Questions and Answers on Fitting a Nanobody to a Kinesin Light Chain

What chemical problem does this site pose? The target is a kinesin light chain from Emiliania huxleyi, possibly only one domain of it; in cells, kinesin light chains help couple the kinesin motor to its cargo. The binder is a nanobody, a single antibody domain that reaches its target mainly through three loops, CDR1, CDR2 and CDR3. The surface it faces is mostly helical and mixes two characters. Small and greasy side chains offer shape but little to grip, while scattered acidic and polar groups want a charged or hydrogen-bonding partner. A good binder has to satisfy both at once.

Everything said here about binding, structures and outcomes alike, rests on computed predictions, not on measurements, and whether any of these designs really binds is unknown.

Target sequence: MQKHGHPDIATALNNLADTCYLQGALEEAERLQRELWSFQRERLGDGHPQTLKVMGILLPVTLTAQGRFAEAMGLCSEAGSQMDEHLGEMHPHTIAAAALREVLAAHALYSAPPPI

Starting binder sequence: EVQLVESGGGLVQAGGSLRLSCAASGSIFSITVMGWYRQAPGKQRVVVASIFSSGRIQYSNSVKGRFTISRDNAKNTVYLQMNSLKPEDTAVYYCWLFLSPYFEYWGQGTQVTVSS

Numbering runs sequentially along each chain, so it does not follow the usual antibody schemes. Every replacement below is in the binder.

How does the starting design meet the target? In CDR2, F52 lies against the target's I95, A98, A99 and E102, S54 hydrogen-bonds to the target's E102, R56 forms a salt bridge with that same residue, and Q58 rests on the target's M90. In CDR3, W96 meets the target's I95, F98 meets A96 and A99, and P101 meets I57 and V61. Y102 contacts the target's D18, Y21 and V61 and hydrogen-bonds to D18 and Q33. V33 in CDR1 touches the target's I95, and the framework residues Y37 and V47 touch P92 and M90.

How does the variant with F52->H, Q58->N and Y59->G in CDR2 and F103->Y in CDR3 stack up against the starting design on binding?

Result: Behind it, by prediction, so the starting design stays the working design. The model no longer places this variant dependably, so its new contacts cannot be read. At stake are F52's broad greasy contact and Q58's contact with the target's M90; Y59 and F103 only graze the target's M90 and L22. Histidine is more polar than phenylalanine, which may suit the alanine-rich patch less well, but four replacements arrive together and none can be singled out.

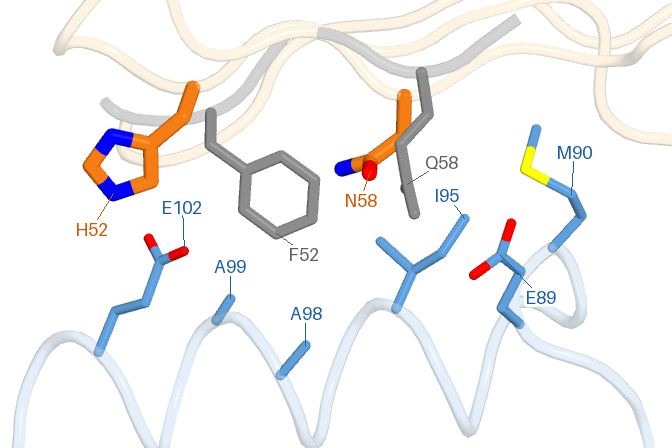
F52->H and Q58->N, with the old side chains in gray, the new ones in orange and the target's E89, M90, I95, A98, A99 and E102 in blue, the variant laid onto the earlier design's pose. Only one of the repeated predictions is pictured each time, with dashes for its possible hydrogen bonds; a bond that most other predictions lack is treated as absent in the text.

In what direction, if any, would M34->T, in CDR1, move binding to the target?

Result: No clear direction; predicted binding stays about level, and the replacement is not kept. Neither methionine nor threonine here has a steady contact with the target. Around it, T32 and V33 gain the target's A99 and W96 gains P92, while Q58 loses M90, F98 loses A99 and P101 loses I57. Gains and losses of similar kind probably offset each other.

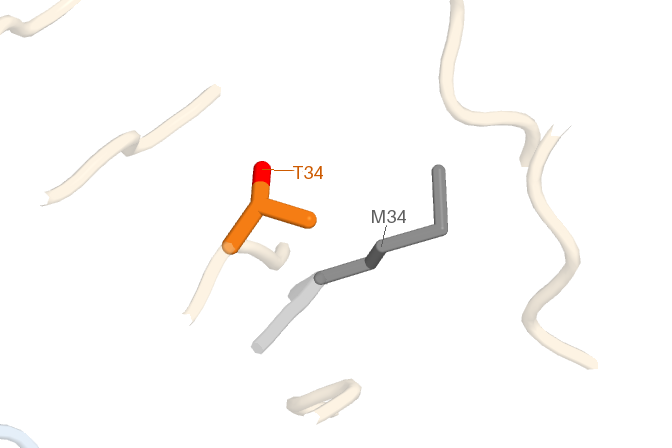
M34->T, where no target residue is close enough to be drawn.

Say whether Y59->L in CDR2 together with Y102->R in CDR3 raises binding.

Result: It does, in the prediction, and both replacements enter the working design. Y102's hydrogen bonds to the target's D18 and Q33 give way to a salt bridge between R102 and D18, with contacts to the target's Y21, L58 and V61. Opposite charges attract, which may help, but position 59 changes too, so the credit is unassigned. L59 grazes the target's M90 just as Y59 did.

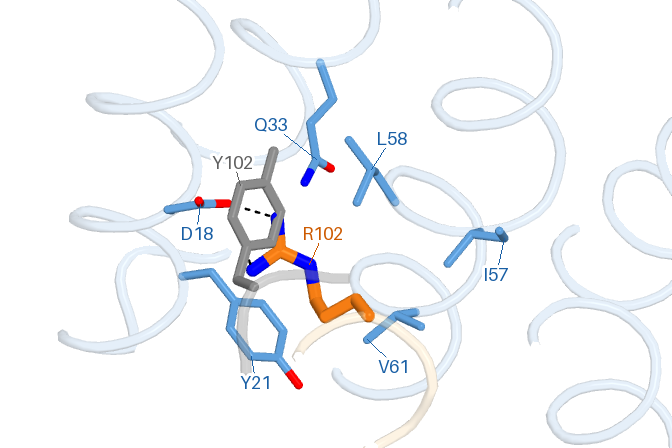
Y102->R, with the target's D18, Y21, Q33, I57, L58 and V61, the old binder laid onto the new pose.

I'm planning to introduce T32->G, in CDR1. What happens to binding?

Result: Binding is predicted to drop sharply, and T32 stays. Threonine makes only light contact with the target's A99 and V103, and glycine has no side chain to replace even that. The model also loses its grip on where the binder sits. Such slight contacts do not explain so large a fall.

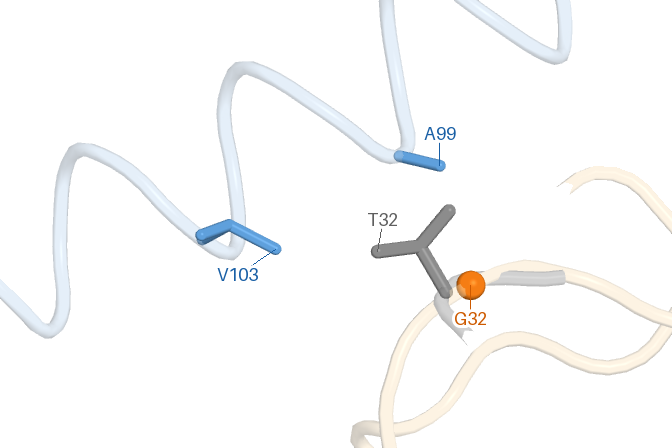
T32->G, with the target's A99 and V103.

How does the F98->W variant, changed in CDR3, stack up against the working design on binding?

Result: Behind it, according to the prediction, so F98 is retained. Phenylalanine lies against the target's P92 and A96; tryptophan keeps only A96, and nearby R102 loses the target's L58. The larger ring system may simply fit poorly in this setting, where arginine occupies position 102.

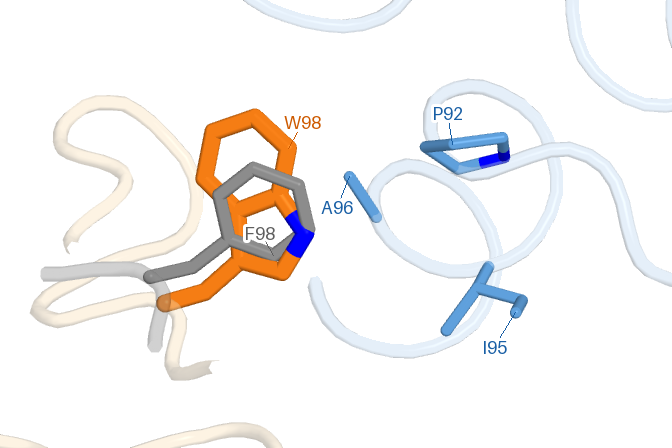
F98->W, with the target's P92, I95 and A96.

In what direction, if any, would R102->E, in CDR3, move binding?

Result: Downward, the model predicts, and R102 remains. The arginine's salt bridge with the target's D18 is replaced by a glutamate close to that same aspartate. Two negative charges repel, a likely reason for the decline. Contacts with the target's Y21 and V61 also vanish, leaving L58, and F103 loses the target's L22.

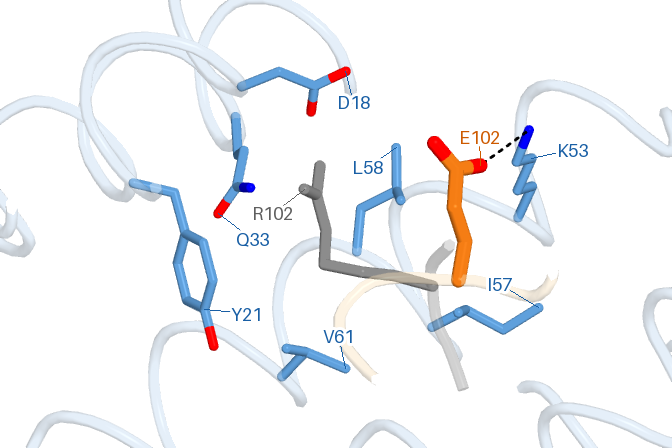
R102->E, with the target's D18, Y21, Q33, K53, I57, L58 and V61.

Say whether F29->L and I31->M in CDR1, with F98->W and R102->Y in CDR3, raise binding.

Result: They do, and by a large predicted margin; all four are carried forward, which returns position 102 to its starting tyrosine. W98 now reaches the target's I57, A96 and L100. Y102 gives up the salt bridge but contacts the target's D18, Y21 and L22 and hydrogen-bonds to Q33. Positions 29 and 31 have no steady target contact before or after. A tyrosine can combine ring contact with a hydrogen bond, which may suit this mixed corner, yet the gain belongs to the group. F98->W alone was predicted to be worse on the earlier design, so its effect seems to depend on its surroundings.

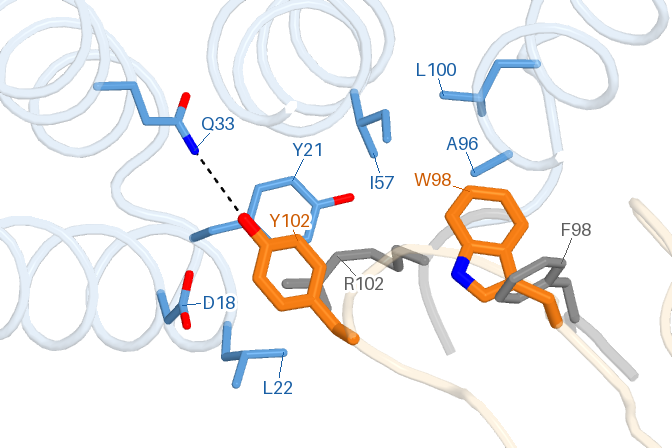
R102->Y and F98->W, with the target's D18, Y21, L22, Q33, I57, A96 and L100, the old binder laid onto the new pose.

I'm planning to introduce F52->G in CDR2 and Y102->W in CDR3. What happens to binding?

Result: Binding falls far in the prediction, and neither replacement is adopted. F52 covers the target's I95, A98, A99 and E102, and glycine offers no side chain to do so. Y102 supplies ring contact and the hydrogen bond to the target's Q33. The variant has no trustworthy placement, so the two losses cannot be weighed separately.

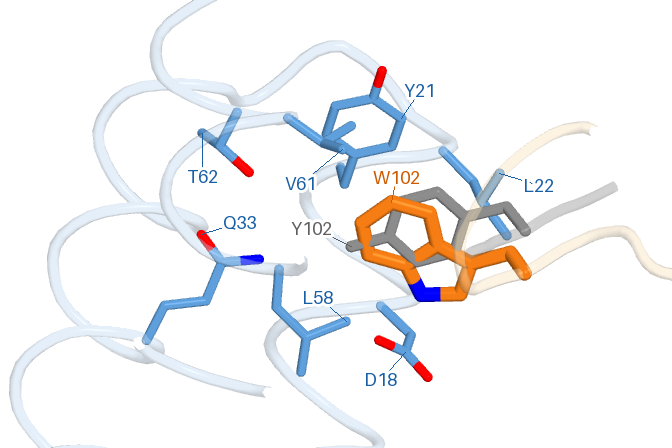
Y102->W, with the target's D18, Y21, L22, Q33, L58, V61 and T62.

How does the variant with S30->E in CDR1, S53->R and R56->N in CDR2, and F103->L in CDR3 stack up against the working design?

Result: Roughly level in predicted binding, so the working design is unchanged. At position 56, a salt bridge with the target's E102 becomes a hydrogen bond to it. L103 loses the target's L22, while Y102 gains a hydrogen bond to D18. E30 has no steady target contact, and R53 grazes the target's E102 and V103 as serine did. The new hydrogen bond may offset what is lost, though the group hides each share.

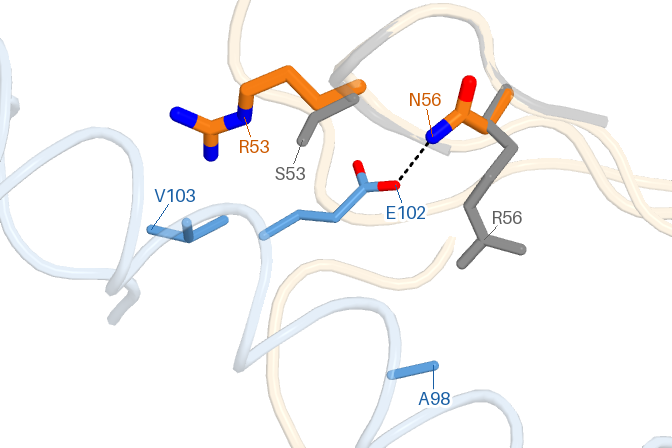
R56->N and S53->R, with the target's A98, E102 and V103.

In what direction, if any, would T32->P in CDR1, S50->D and L59->D in CDR2, and F103->E in CDR3 move binding?

Result: Steeply downward, by prediction, and none of the four is kept. P32 trades the target's A99 for V103, D50 sits against I95, D59 still grazes M90, and E103 loses L22. W98 gives up the target's I57 and L100 for A99, and V47 loses I95. Y102's new hydrogen bond to the target's D18 and Q58's contact with E89 do not rescue the variant. Acidic groups beside greasy residues are a plausible handicap, but the four changes are not separated.

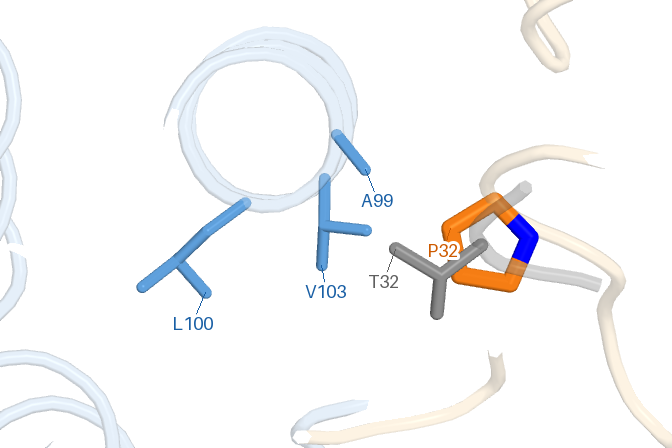
T32->P, with the target's A99, L100 and V103.

Say whether F52->S, in CDR2, raises binding.

Result: It doesn't; predicted binding is far lower, and F52 stays. This replacement stands alone, so the drop follows from it. Phenylalanine spreads over the target's I95, A98, A99 and E102. Serine is small and polar and probably cannot fill that greasy space, and the model finds no settled position for the variant.

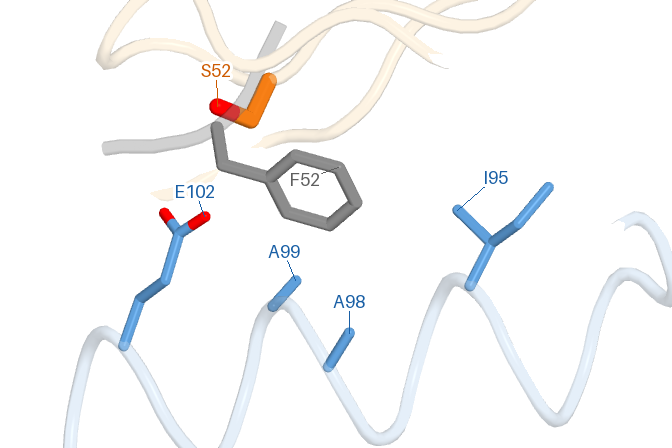
F52->S, with the target's I95, A98, A99 and E102.

I'm planning to introduce T32->D in CDR1 and R56->F in CDR2. What happens to binding?

Result: Binding is expected to decrease greatly, and both original residues remain. T32 rests on the target's A99, and R56 forms the salt bridge with E102. Phenylalanine has no charge to answer that glutamate, and aspartate adds a negative one, so unfavorable charge may contribute. The pose is too uncertain to divide the blame.

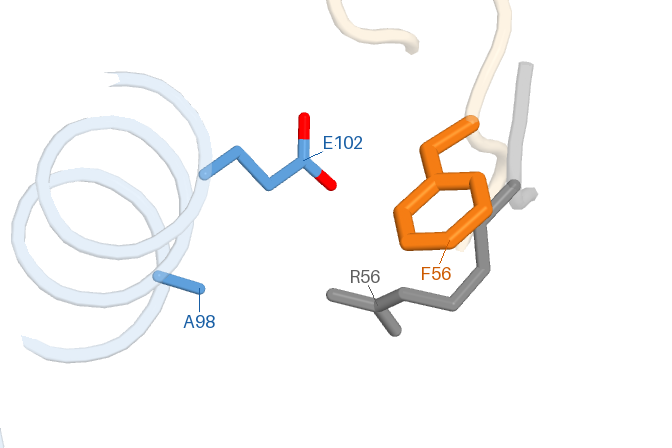
R56->F, with the target's A98 and E102.

How does the variant with Q58->Y in CDR2 and Y102->I in CDR3 stack up against the working design on binding?

Result: Far behind it, in the prediction, so neither change is accepted. Q58's side chain hydrogen-bonds to the backbone of the target's E89 and lies on M90. Y102 touches the target's D18, Y21 and L22 and hydrogen-bonds to Q33. Isoleucine is greasy and cannot make that side-chain hydrogen bond, a possible factor, but the pair is untested separately and its placement is unreliable.

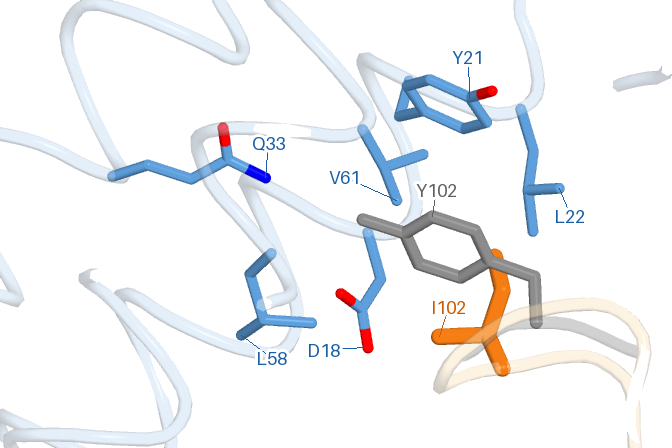
Y102->I, with the target's D18, Y21, L22, Q33, L58 and V61, the variant laid onto the earlier design's pose.

In what direction, if any, would T32->N in CDR1 with S50->G, S54->A and R56->I in CDR2 move binding?

Result: Strongly downward, the prediction says, and the working design holds. S54 hydrogen-bonds to the target's E102 through both its backbone and its side chain, and R56 adds a salt bridge to the same residue. Alanine has no hydroxyl and isoleucine no charge, so E102 probably loses much of its polar company. T32's contact with the target's A99 and S50's light touch on I95 are also at risk, and no single change can be blamed.

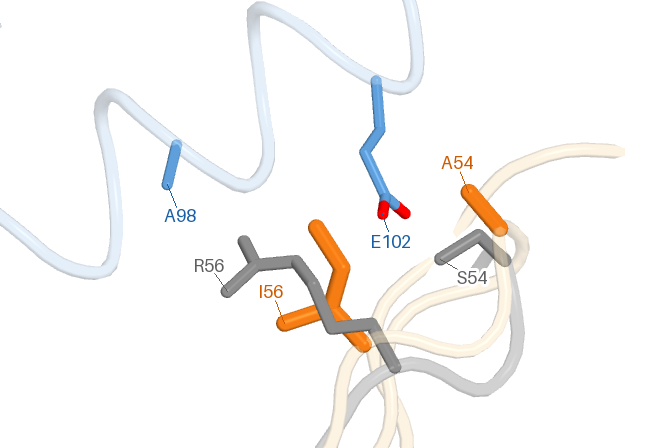
R56->I and S54->A, with the target's A98 and E102.

Say whether F52->Y in CDR2 with P101->L in CDR3 raises binding.

Result: It doesn't; binding is predicted to be much lower, and both replacements are dropped. Tyrosine keeps the aromatic ring of F52 but adds a polar hydroxyl, which may sit badly near the target's I95, A98 and A99. P101 contacts the target's I57, L58 and V61, and leucine there has a different shape. With no dependable pose, either change could be responsible.

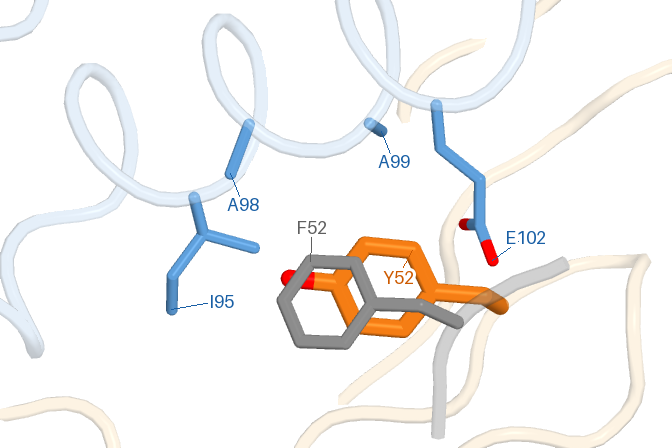
F52->Y, with the target's I95, A98, A99 and E102.

I'm planning to introduce M34->T, in CDR1, this time into the present working design. What happens to binding?

Result: Binding increases in the prediction, and T34 is carried forward. The same replacement was level on the starting design, so the background matters. Position 34 still has no steady contact with the target. The one recorded gain is a hydrogen bond from Y102 to the target's D18, but that bond also appeared in variants that did not improve, so the contacts do not fully explain the result.

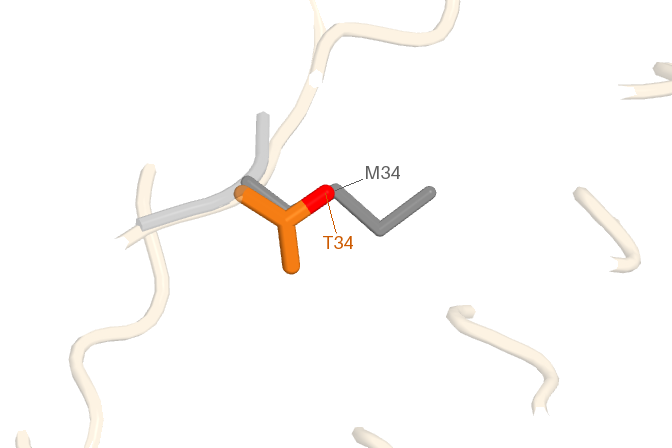
M34->T in the later design, where no target residue is close enough to be drawn.

How does the variant with T32->V in CDR1, F52->W and R56->K in CDR2, and F103->Y in CDR3 stack up against the working design?

Result: Far behind it, by prediction, and all four are left out. Lysine keeps the positive charge that faces the target's E102, so a lost charge is not the obvious cause. Tryptophan is bulkier than the F52 it replaces over the target's I95, A98 and A99, and crowding is possible. The variant's position is unclear, and the four changes cannot be told apart.

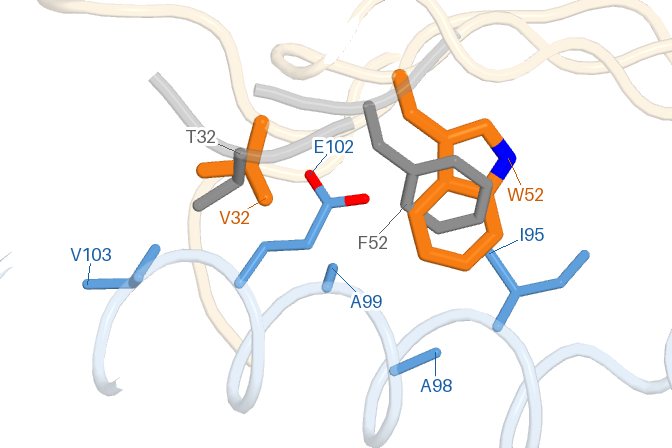
F52->W and T32->V, with the target's I95, A98, A99, E102 and V103.

In what direction, if any, would Y102->R, in CDR3, move binding?

Result: Far downward, in the prediction, so Y102 stays. R102 forms a salt bridge with the target's D18 but loses Y21, L22 and the hydrogen bond to Q33. Elsewhere W98 loses the target's L100, P101 loses I57, and S54 loses its backbone hydrogen bond to E102. New contacts from Y37, Q58 and S60 do not compensate. One charge pair probably cannot replace the tyrosine's mixed contacts here, although arginine was part of a favorable pair on the starting design.

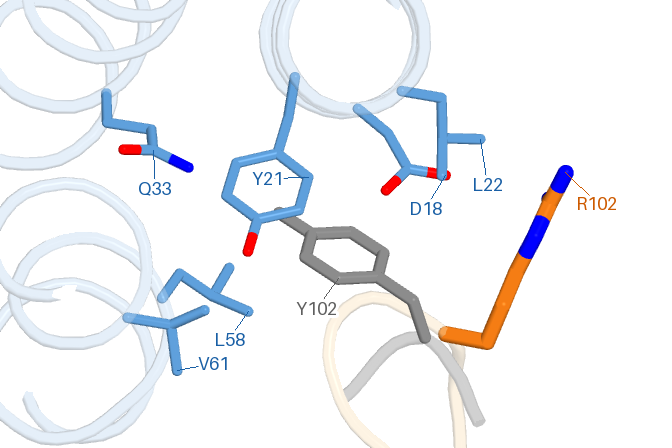
Y102->R, with the target's D18, Y21, L22, Q33, L58 and V61.

Say whether F52->W in CDR2 with F103->W in CDR3 raises binding.

Result: It doesn't; predicted binding falls a long way, and both phenylalanines remain. F52 covers the target's I95, A98, A99 and E102, while F103 meets L22. Two larger side chains may be too bulky for these places, but the pose is not reliable enough to show it, and the two are not separated.

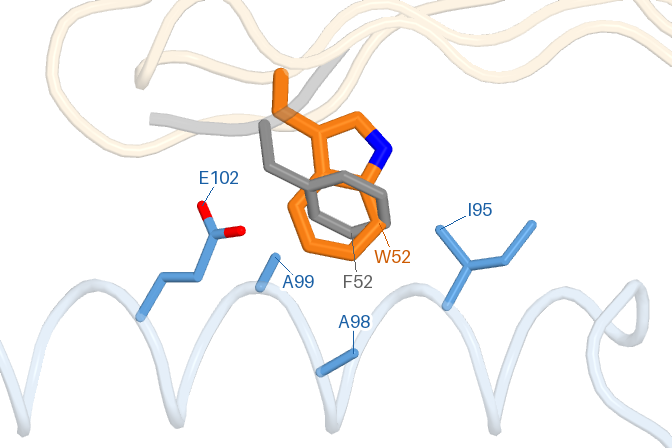
F52->W, with the target's I95, A98, A99 and E102.

Which design is best overall? It is the working design that took up M34->T on its second appearance, and it is predicted to bind far better than the start. It differs from the start by F29->L, I31->M, M34->T, Y59->L and F98->W, with Y102 as it was at the outset.

Final binder sequence: EVQLVESGGGLVQAGGSLRLSCAASGSILSMTVTGWYRQAPGKQRVVVASIFSSGRIQLSNSVKGRFTISRDNAKNTVYLQMNSLKPEDTAVYYCWLWLSPYFEYWGQGTQVTVSS

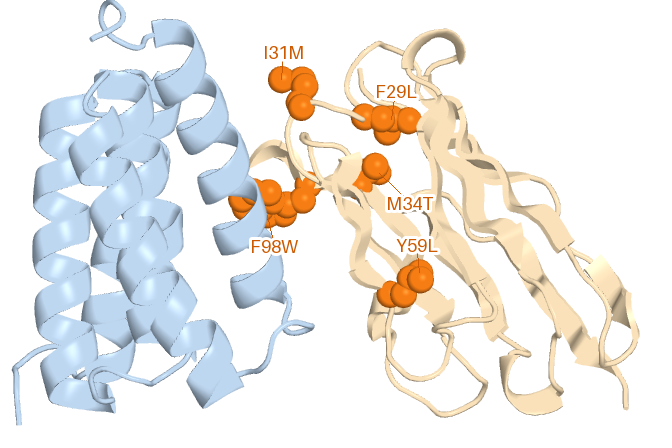
The whole final complex, with the target in pale blue, the binder in pale orange and the side chains that differ from the start as orange spheres.

What does this target want from a binder? The predictions favor a phenylalanine at position 52, lying over the target's I95, A98, A99 and E102. Serine alone is predicted to be far worse, and histidine, glycine, tyrosine and tryptophan all appear in losing groups. At 102 they favor tyrosine, which joins ring contact with the target's D18, Y21 and L22 to hydrogen bonds with D18 and Q33. Arginine's value there depends on the rest of the design, and glutamate, placed near D18, is best avoided.

Around the target's E102, S54 and a positively charged R56 look sensible, though 56 tolerates asparagine in one level group and no change at either position was tested alone. At 98, tryptophan is favored only in the later setting, where it reaches the target's I57, A96 and L100. T32 is worth keeping: glycine alone is predicted to be far worse, for reasons its light contacts do not show. P101 and Q58 have useful contacts, but their replacements were never isolated. F103 seems less demanding, since leucine sits in a level group. Finally, M34->T shows that a residue away from the target can matter, and that a replacement deserves a second look once its surroundings change.